Side-chain preferences of a minibinder against a bacterial serine/threonine protein kinase

The starting design was a three-helix minibinder of 64 residues, modelled against a bacterial serine/threonine protein kinase. Its first helix lay against a helical region of the target, its second reached in among the target's loops, and its third rested on one of those loops. All structures and binding outcomes described here were computational predictions, and none came from an assay.

Target sequence: MRRFEGRVAAIVGGGSGMGRAISHRLASEGATVYVADLSEDAARKVAEEITTAGGKATPVQVDATDNDSLKALFDRIRSEHGVLHVLHAQVGMPGPAGIETDDAQWQKNIDVNIKSAYYTCTLGYDLLKAAEGKGSITMTSSTSALVGSPFSPLYSLTKGALVPFTRALALKGAPDGIRVNVICPGTVQTPMLAQFFGREPGADVSELTKDFISGIPLGRGAQPEEIASVIAFLASDDASYVTGVTIPVDGGLTAK

Starting binder sequence: MTEEEEKLLDLIEKALIEIKNDPSLSDAAKKESIWYLFWIAEMINYDNSPEDLIEMVRDFMEKR

Predicted structure:
């Protein structure tokens, strides 16, 4: 299916993991994708993978905590296309363990998990408005926004903020035809996590890995492509009546 | 996997073994530490560099 033919997308945090999977998915469905990432090399690698597969992608180095960096991304999209149809905010970081933190860690978590999401979603607003009813914003939050994370309460605090922000921005954007939604992923696999799940140099690591996923009703972590499928739905015209929602993508974890 | 991702995996594996074998930690403290380390490994999905995650593992192990 080519739901994004002729559309322009920007994935902020598009160079690895879920952001990479989202970038690939949108390009495979016809989008021109700006792969924005803090790592220039990661962005270039993903863009090359997309173009090798016959898609269209442009890598951009972006520090999403730096408003001038975000403005430069949107200025480039403006000059090259004059419009943005799909904007996805993927950037985040883990919180500190437990409740102990210092002002520097506190501020970094606020900047990466909150400030980056806010300005990613708002600095390109005119470009989304230019899509004349076809603009869509998605954010990646976490199941830690829906239920508490006892191993990092600050993470729940910062990711929780994205839920009412999504609702507020959806209401603001509705007159301009801009839809705004947030997903809450649970456990997501990487090649590195798959290595942990399959390693046997100590049998104890394998058993600990089984405990890590045992609370998930579907009995496994998601592949990044499974998360990307939900983002692609939300960003497409198939979701034309879906705005302001919070969607857990967690294998049933938060349904219990 | 990249060379940096392999370094992170090796560091986390060492940390898990060290925590498991630490007689000063309660079973509850071991479980929480192990879950936090696995969670750091998952964070590569959120556009975290392996170098940043390596520093988080080192800081966590130093301060526990």
């Amino acid at each position: 299916m080519r739901r994004f033919e002729g559309r322009v997308a920007a994935i902020v945090g598009g160079g690895s993991g879920m952001g990479r999977a989202i970038s690939h998915r949108l390009a495979s469905e016809g989008a021109t994708v700006y792969v924005a990432d803090l790592s220039e090399d990661a962005a270039r690698k993903v863009a090359e993978e997309i173009t090798t597969a016959g898609g269209k992608a442009t890598p951009v180095q972006v520090d999403a905590t730096d408003n001038d960096s975000l403005k430069a991304l949107f200025d480039r999209i403006r000059s090259e296309h004059g419009v943005l149809h799909v904007l996805h905010a993927q950037v985040g970081m883990p919180g500190p363990a437990g409740i102990e933190t210092d002002d520097a860690q506190w501020q970094k978590n606020i900047d990466v998990n909150i400030k980056s999401a806010y300005y990613t979603c708002t600095l390109g607003y005119d470009l989304l408005k230019a899509a004349e009813g076809k603009g869509s914003i998605t954010m990646t939050s976490s199941t830690s926004a829906l239920v508490g994370s006892p191993f990092s309460p600050l993470y729940s605090l910062t990711k929780g903020a994205l839920v009412p922000f999504t609702r507020a921005l959806a209401l603001k954007g509705a007159p301009d035809g801009i839809r705004v939604n947030v997903i809450c992923p649970g456990t997501v696999q990487t090649p590195m996590l798959a290595q942990f799940f399959g390693r046997e140099p100590g049998a104890d690591v394998s058993e600990l890995t089984k405990d890590f996923i045992s609370g998930i009703p579907l009995g496994r972590g998601a592949q990044p492509e499974e998360i990307a499928s939900v983002i692609a739905f939300l960003a497409s015209d198939d979701a034309s009546y879906v705005t302001g929602v919070t969607i857990p993508v967690d294998g049933g974890l938060t349904a219990k | 996997m990249t060379e940096e991702e392999e370094k992170l995996l090796d560091l986390i594996e060492k940390a898990l073994i060290e925590i498991k074998n630490d007689p000063s930690l309660s079973d509850a403290a071991k479980k929480e530490s192990i879950w936090y380390l696995f969670w750091i490994a998952e964070m590569i999905n959120y556009d975290n560099s392996p170098e940043d995650l390596i520093e988080m593992v080192r800081d966590f192990m130093e301060k526990r």

The Lys20Ala edit, in the binder's first helix, was predicted to be harmless but no improvement. Lysine had formed a salt bridge with target Asp204, which alanine merely touched. The charge pair therefore seemed dispensable, although the starting design was retained.

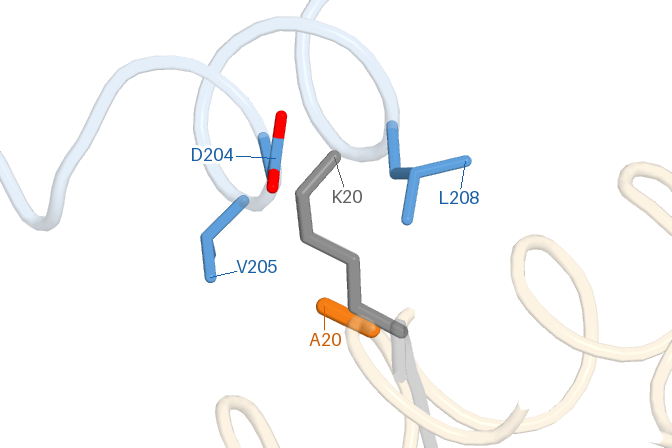
Lys20Ala beside target Asp204, Val205 and Leu208, with the old side chain gray, the new one orange and target residues blue. These views use one predicted model apiece and draw its polar contacts as dashes; only those that persist from model to model count as bonds in the text.

Shortening an acid in the second helix, Glu42Asp, made no appreciable predicted difference. Aspartate no longer reached target Leu193, but it still lay against Thr187 and hydrogen-bonded to the Val188 backbone.

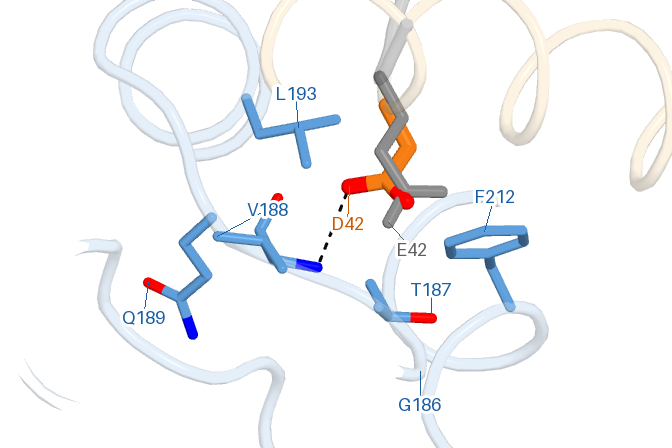
Glu42Asp with target Thr187, Val188 and Leu193.

A mutant combining Leu9Pro, Tyr36Phe and Ile44Met was predicted to be harmful. It could not be placed reliably on the target, so its contacts were unknown. Proline tends to break helices, and phenylalanine lacks the hydroxyl with which binder Tyr36 probably bonded to the backbone of target Gly95 and Ala97. Ile44 had also touched the target, at Ser16 and Thr190, and no single edit could be blamed.

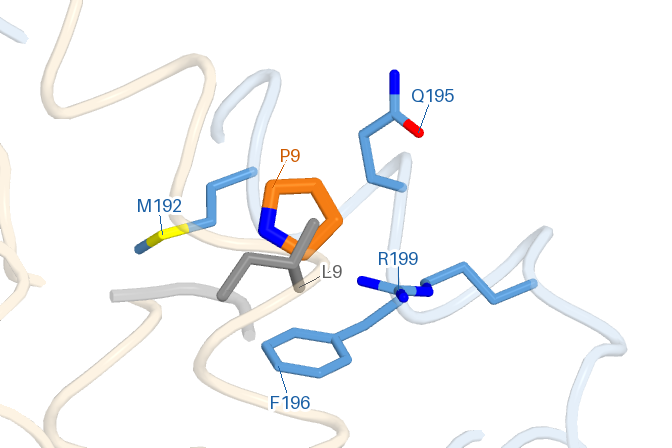
Leu9Pro, laid onto the earlier design's pose, with target Met192, Gln195, Phe196 and Arg199.

Lys20Tyr was neutral in the predictions. The ring touched target Ala203 in place of the salt bridge to Asp204, again suggesting that this position did not need a charge.

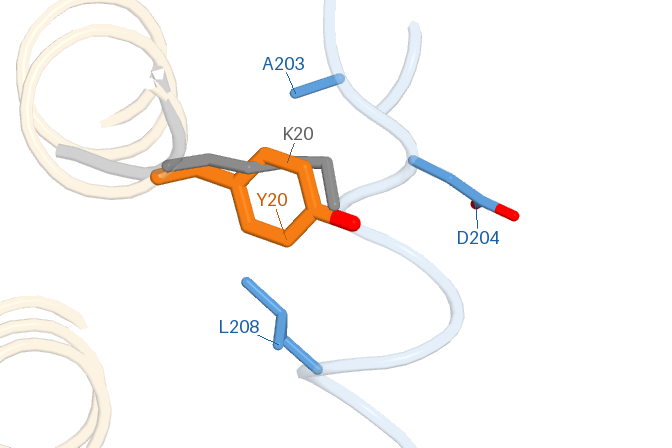
Lys20Tyr near target Ala203, Asp204 and Leu208.

Leu9Tyr, in the first helix, was predicted to be helpful, and this mutant became the best design so far. Leucine had contacted target Met192, Gln195, Phe196 and Arg199, of which tyrosine kept only Met192. However, binder Ile12 moved from target Phe196 to Met192, and binder Phe38 gained Met192 and Leu193. The benefit may have come from this resettling of hydrophobic neighbours.

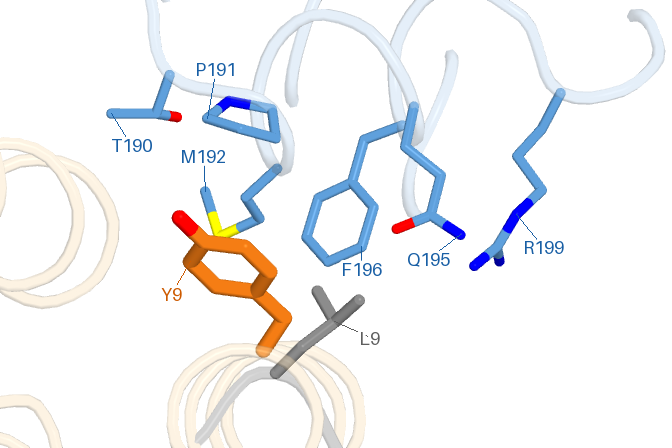
Leu9Tyr with target Pro191, Met192, Gln195 and Phe196.

Together, Lys20Arg, Phe38Glu and Met56Leu were predicted to be harmful and were not kept. Arginine paired with target Glu200 instead of Asp204, and leucine added target Pro96 to the existing Pro94 contact. Binder Phe38 had sat among target Met192, Leu193, Leu208, Thr209 and Phe212, whereas glutamate met only Phe197 and Phe212. A charge in this oily patch was a plausible cause, although that edit was never tried alone.

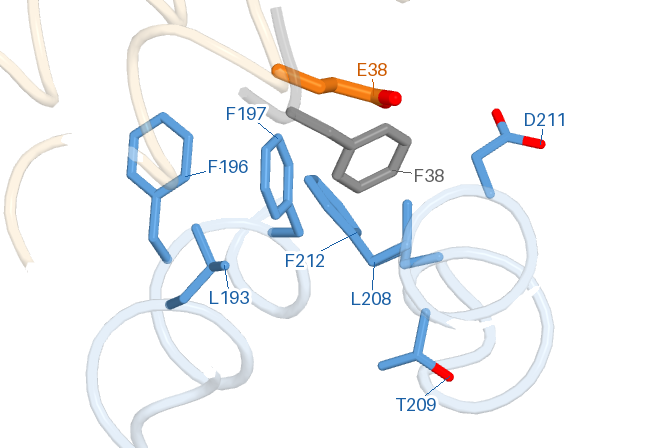
Phe38Glu among target Leu193, Phe196, Phe197, Leu208 and Phe212.

The prediction was essentially unchanged by Glu32Asn, in the second helix. Glutamate had leaned on target Phe151, which the shorter asparagine only grazed. Binder Tyr36 picked up contact with that ring, perhaps compensating.

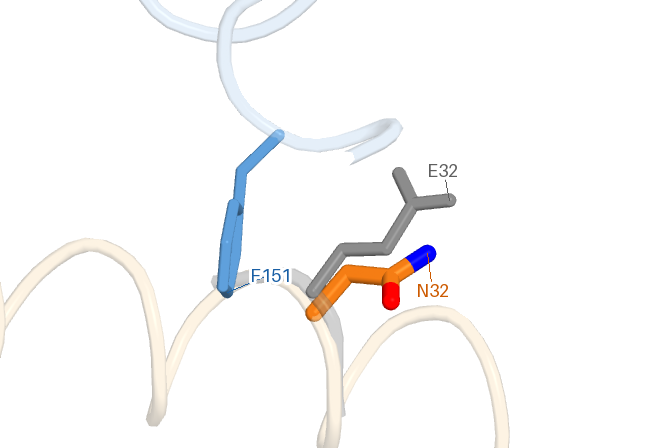
Glu32Asn beside target Phe151.

Trp35Asp, a turn further along, was predicted to be harmless, without any gain. Aspartate stayed against target Phe151 but lost Phe212, while binder Tyr36 and Trp39 both gained Phe151. The large ring at position 35 thus appeared unnecessary.

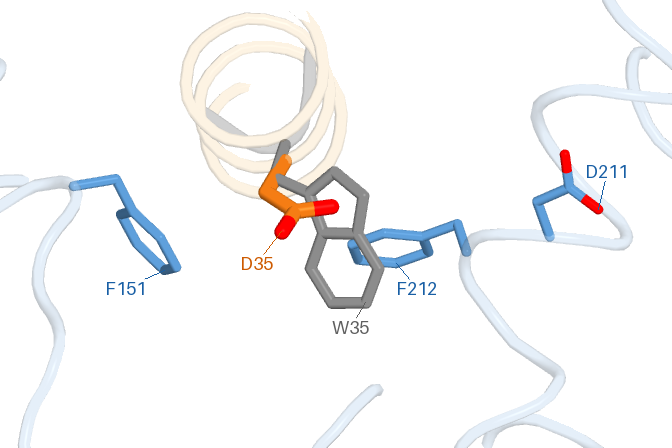
Trp35Asp with target Phe151, Asp211 and Phe212.

In the third helix, Leu53Met was predicted to be harmful. Both side chains rested on target Pro94, so the local contact did not explain the result. Elsewhere, binder Ile12 and Phe38 lost target Met192, hinting that the binder sat differently. Leucine was retained.

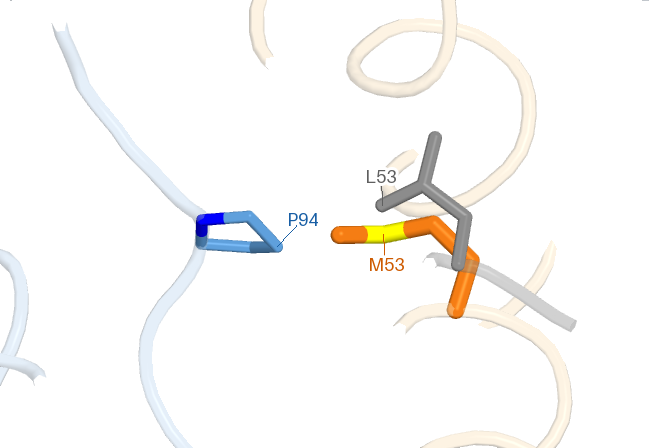
Leu53Met beside target Pro94.

Removing a hydroxyl at the end of the second helix, Tyr46Phe, had a neutral predicted effect. Phenylalanine kept the contacts with target Met18 and Thr140 and added Pro185, suggesting that the ring alone sufficed.

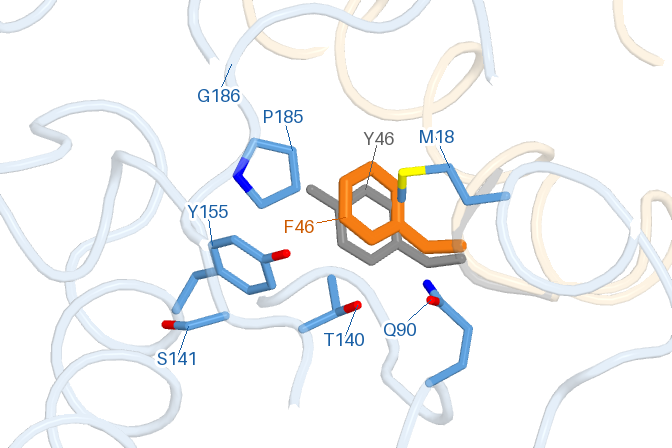
Tyr46Phe among target Met18, Thr140 and Pro185.

The Trp39Phe edit was predicted to be helpful, and it joined Leu9Tyr in the best design so far. From the middle of the second helix, tryptophan had touched target Pro94, Gly95, Ser152 and Tyr155. Phenylalanine kept Pro94 and Tyr155 and exchanged the others for Phe151, which binder Tyr36 now also reached. The smaller, wholly nonpolar ring probably fitted better among these proline and aromatic rings.

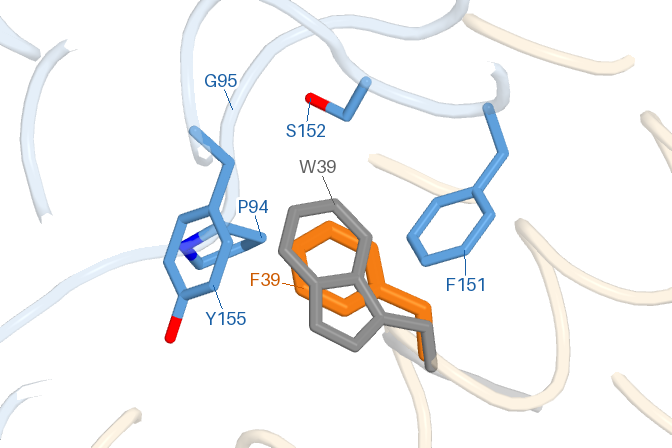
Trp39Phe with target Pro94, Phe151, Ser152 and Tyr155.

Glu42Asn was predicted to be neither helpful nor harmful. Asparagine lost contact with target Thr187 but preserved the hydrogen bond to the Val188 backbone. As aspartate had also been tolerated, neither the length nor the charge of glutamate seemed essential.

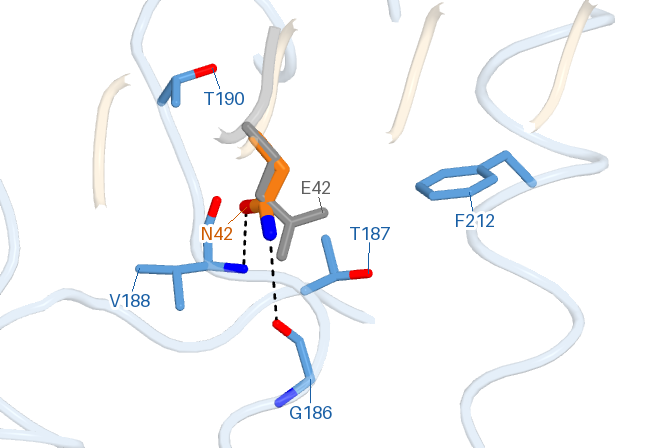
Glu42Asn near target Thr187, Val188 and Thr190.

For Tyr9Gln the predicted effect was harmful, and tyrosine stayed. The ring had rested on target Pro191 and Met192, whereas glutamine touched Met192, Gln195 and Phe196 and hydrogen-bonded to Gln195. Binder Ile12 and Phe38 lost the Met192 contacts that had arrived with tyrosine. A new polar bond apparently did not make up for the aromatic ring on this largely hydrophobic surface.

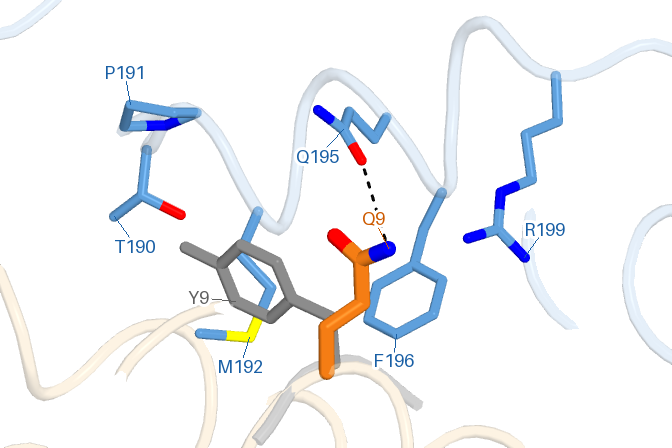
Tyr9Gln with target Pro191, Met192, Gln195 and Phe196.

The Leu53Trp edit was predicted to be very harmful. Tryptophan kept target Pro94 and added Met93, but the binder lost contacts elsewhere, including Ile12 with target Met192 and Tyr36 with target Phe151. Taken with the methionine mutant, this suggested that longer or bulkier side chains than leucine disturbed the fit against the loop.

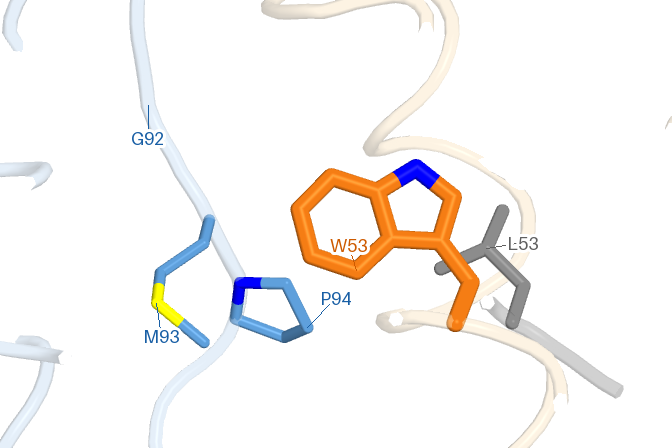
Leu53Trp beside target Gly92, Met93 and Pro94.

In the first helix, Ile17Asn was likewise predicted to be severely harmful. Isoleucine had lain against target Val205, while asparagine found no lasting partner. Binder Glu13 also lost target Phe196, Val205 and its salt bridge to Arg199. Asparagine is polar and a poor helix former, so it may have loosened this stretch of the binder.

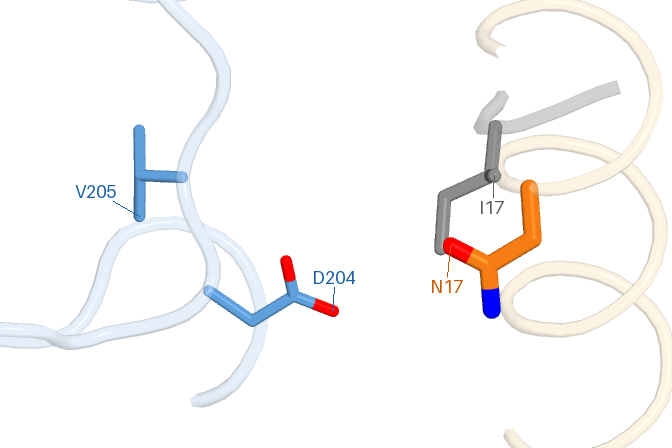
Ile17Asn near target Asp204 and Val205.

A mutant combining Leu16Met, Ile40Leu and Asn45Ala was predicted to be helpful, and all three edits were kept. Methionine held on to target Phe196 and traded Leu208 for Thr209. Leucine at position 40 reached target Pro94, where isoleucine had made no consistent contact. Alanine gave up asparagine's hydrogen bonds to the backbone of target Val188 and Gln189, yet still touched Val188 and kept the main-chain bond to target Met18. Better nonpolar packing or alanine's preference for helices may have contributed, but the edits' effects could not be separated.

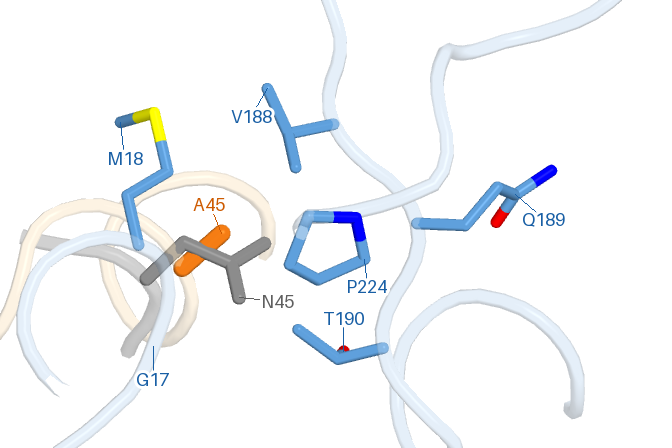
Asn45Ala among target Met18, Val188, Gln189 and Thr190.

The best design overall carried Leu9Tyr, Leu16Met, Trp39Phe, Ile40Leu and Asn45Ala. It was predicted to be far better than the starting design, and its interface was modelled with confidence.

Final binder sequence: MTEEEEKLYDLIEKAMIEIKNDPSLSDAAKKESIWYLFFLAEMIAYDNSPEDLIEMVRDFMEKR

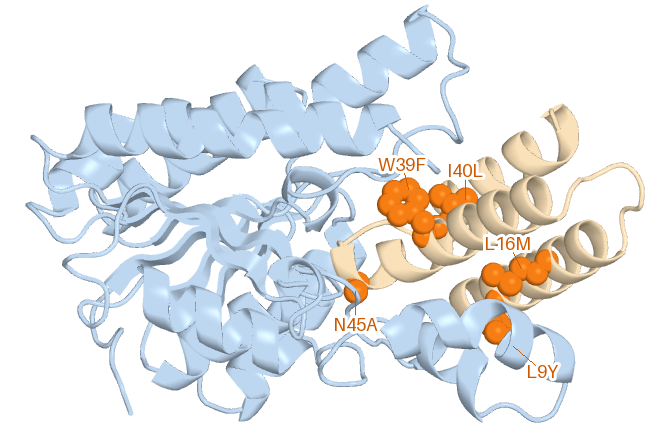
The final complex, with the target pale blue, the binder pale orange and side chains that differ from the start as orange spheres.

Overall, the predictions favored a binder that covered two largely hydrophobic surfaces of the target. On the helical surface formed by Met192, Phe196, Val205, Leu208 and Phe212, they preferred tyrosine to leucine or glutamine at binder position 9, and isoleucine to asparagine at 17, even though Ile17 made no steady target contact in the final model. Binder Met16 and Phe38 also lay on this surface, with support only from combined edits. Around target Pro94, Phe151 and Tyr155, fit seemed to count for more than bulk: phenylalanine was favored over tryptophan at binder position 39, and leucine over methionine or tryptophan at 53.

Binder Tyr36, Tyr46, Asp47 and Asn48 added hydrogen bonds to the backbone of the target's loops, although phenylalanine had served equally well at 46. Positions 20, 32, 35 and 42 tolerated the single edits tried. The predictions argued against small polar side chains at 9 and 17, against enlarging 53 and, less certainly, against proline in the first helix or a charge at 38.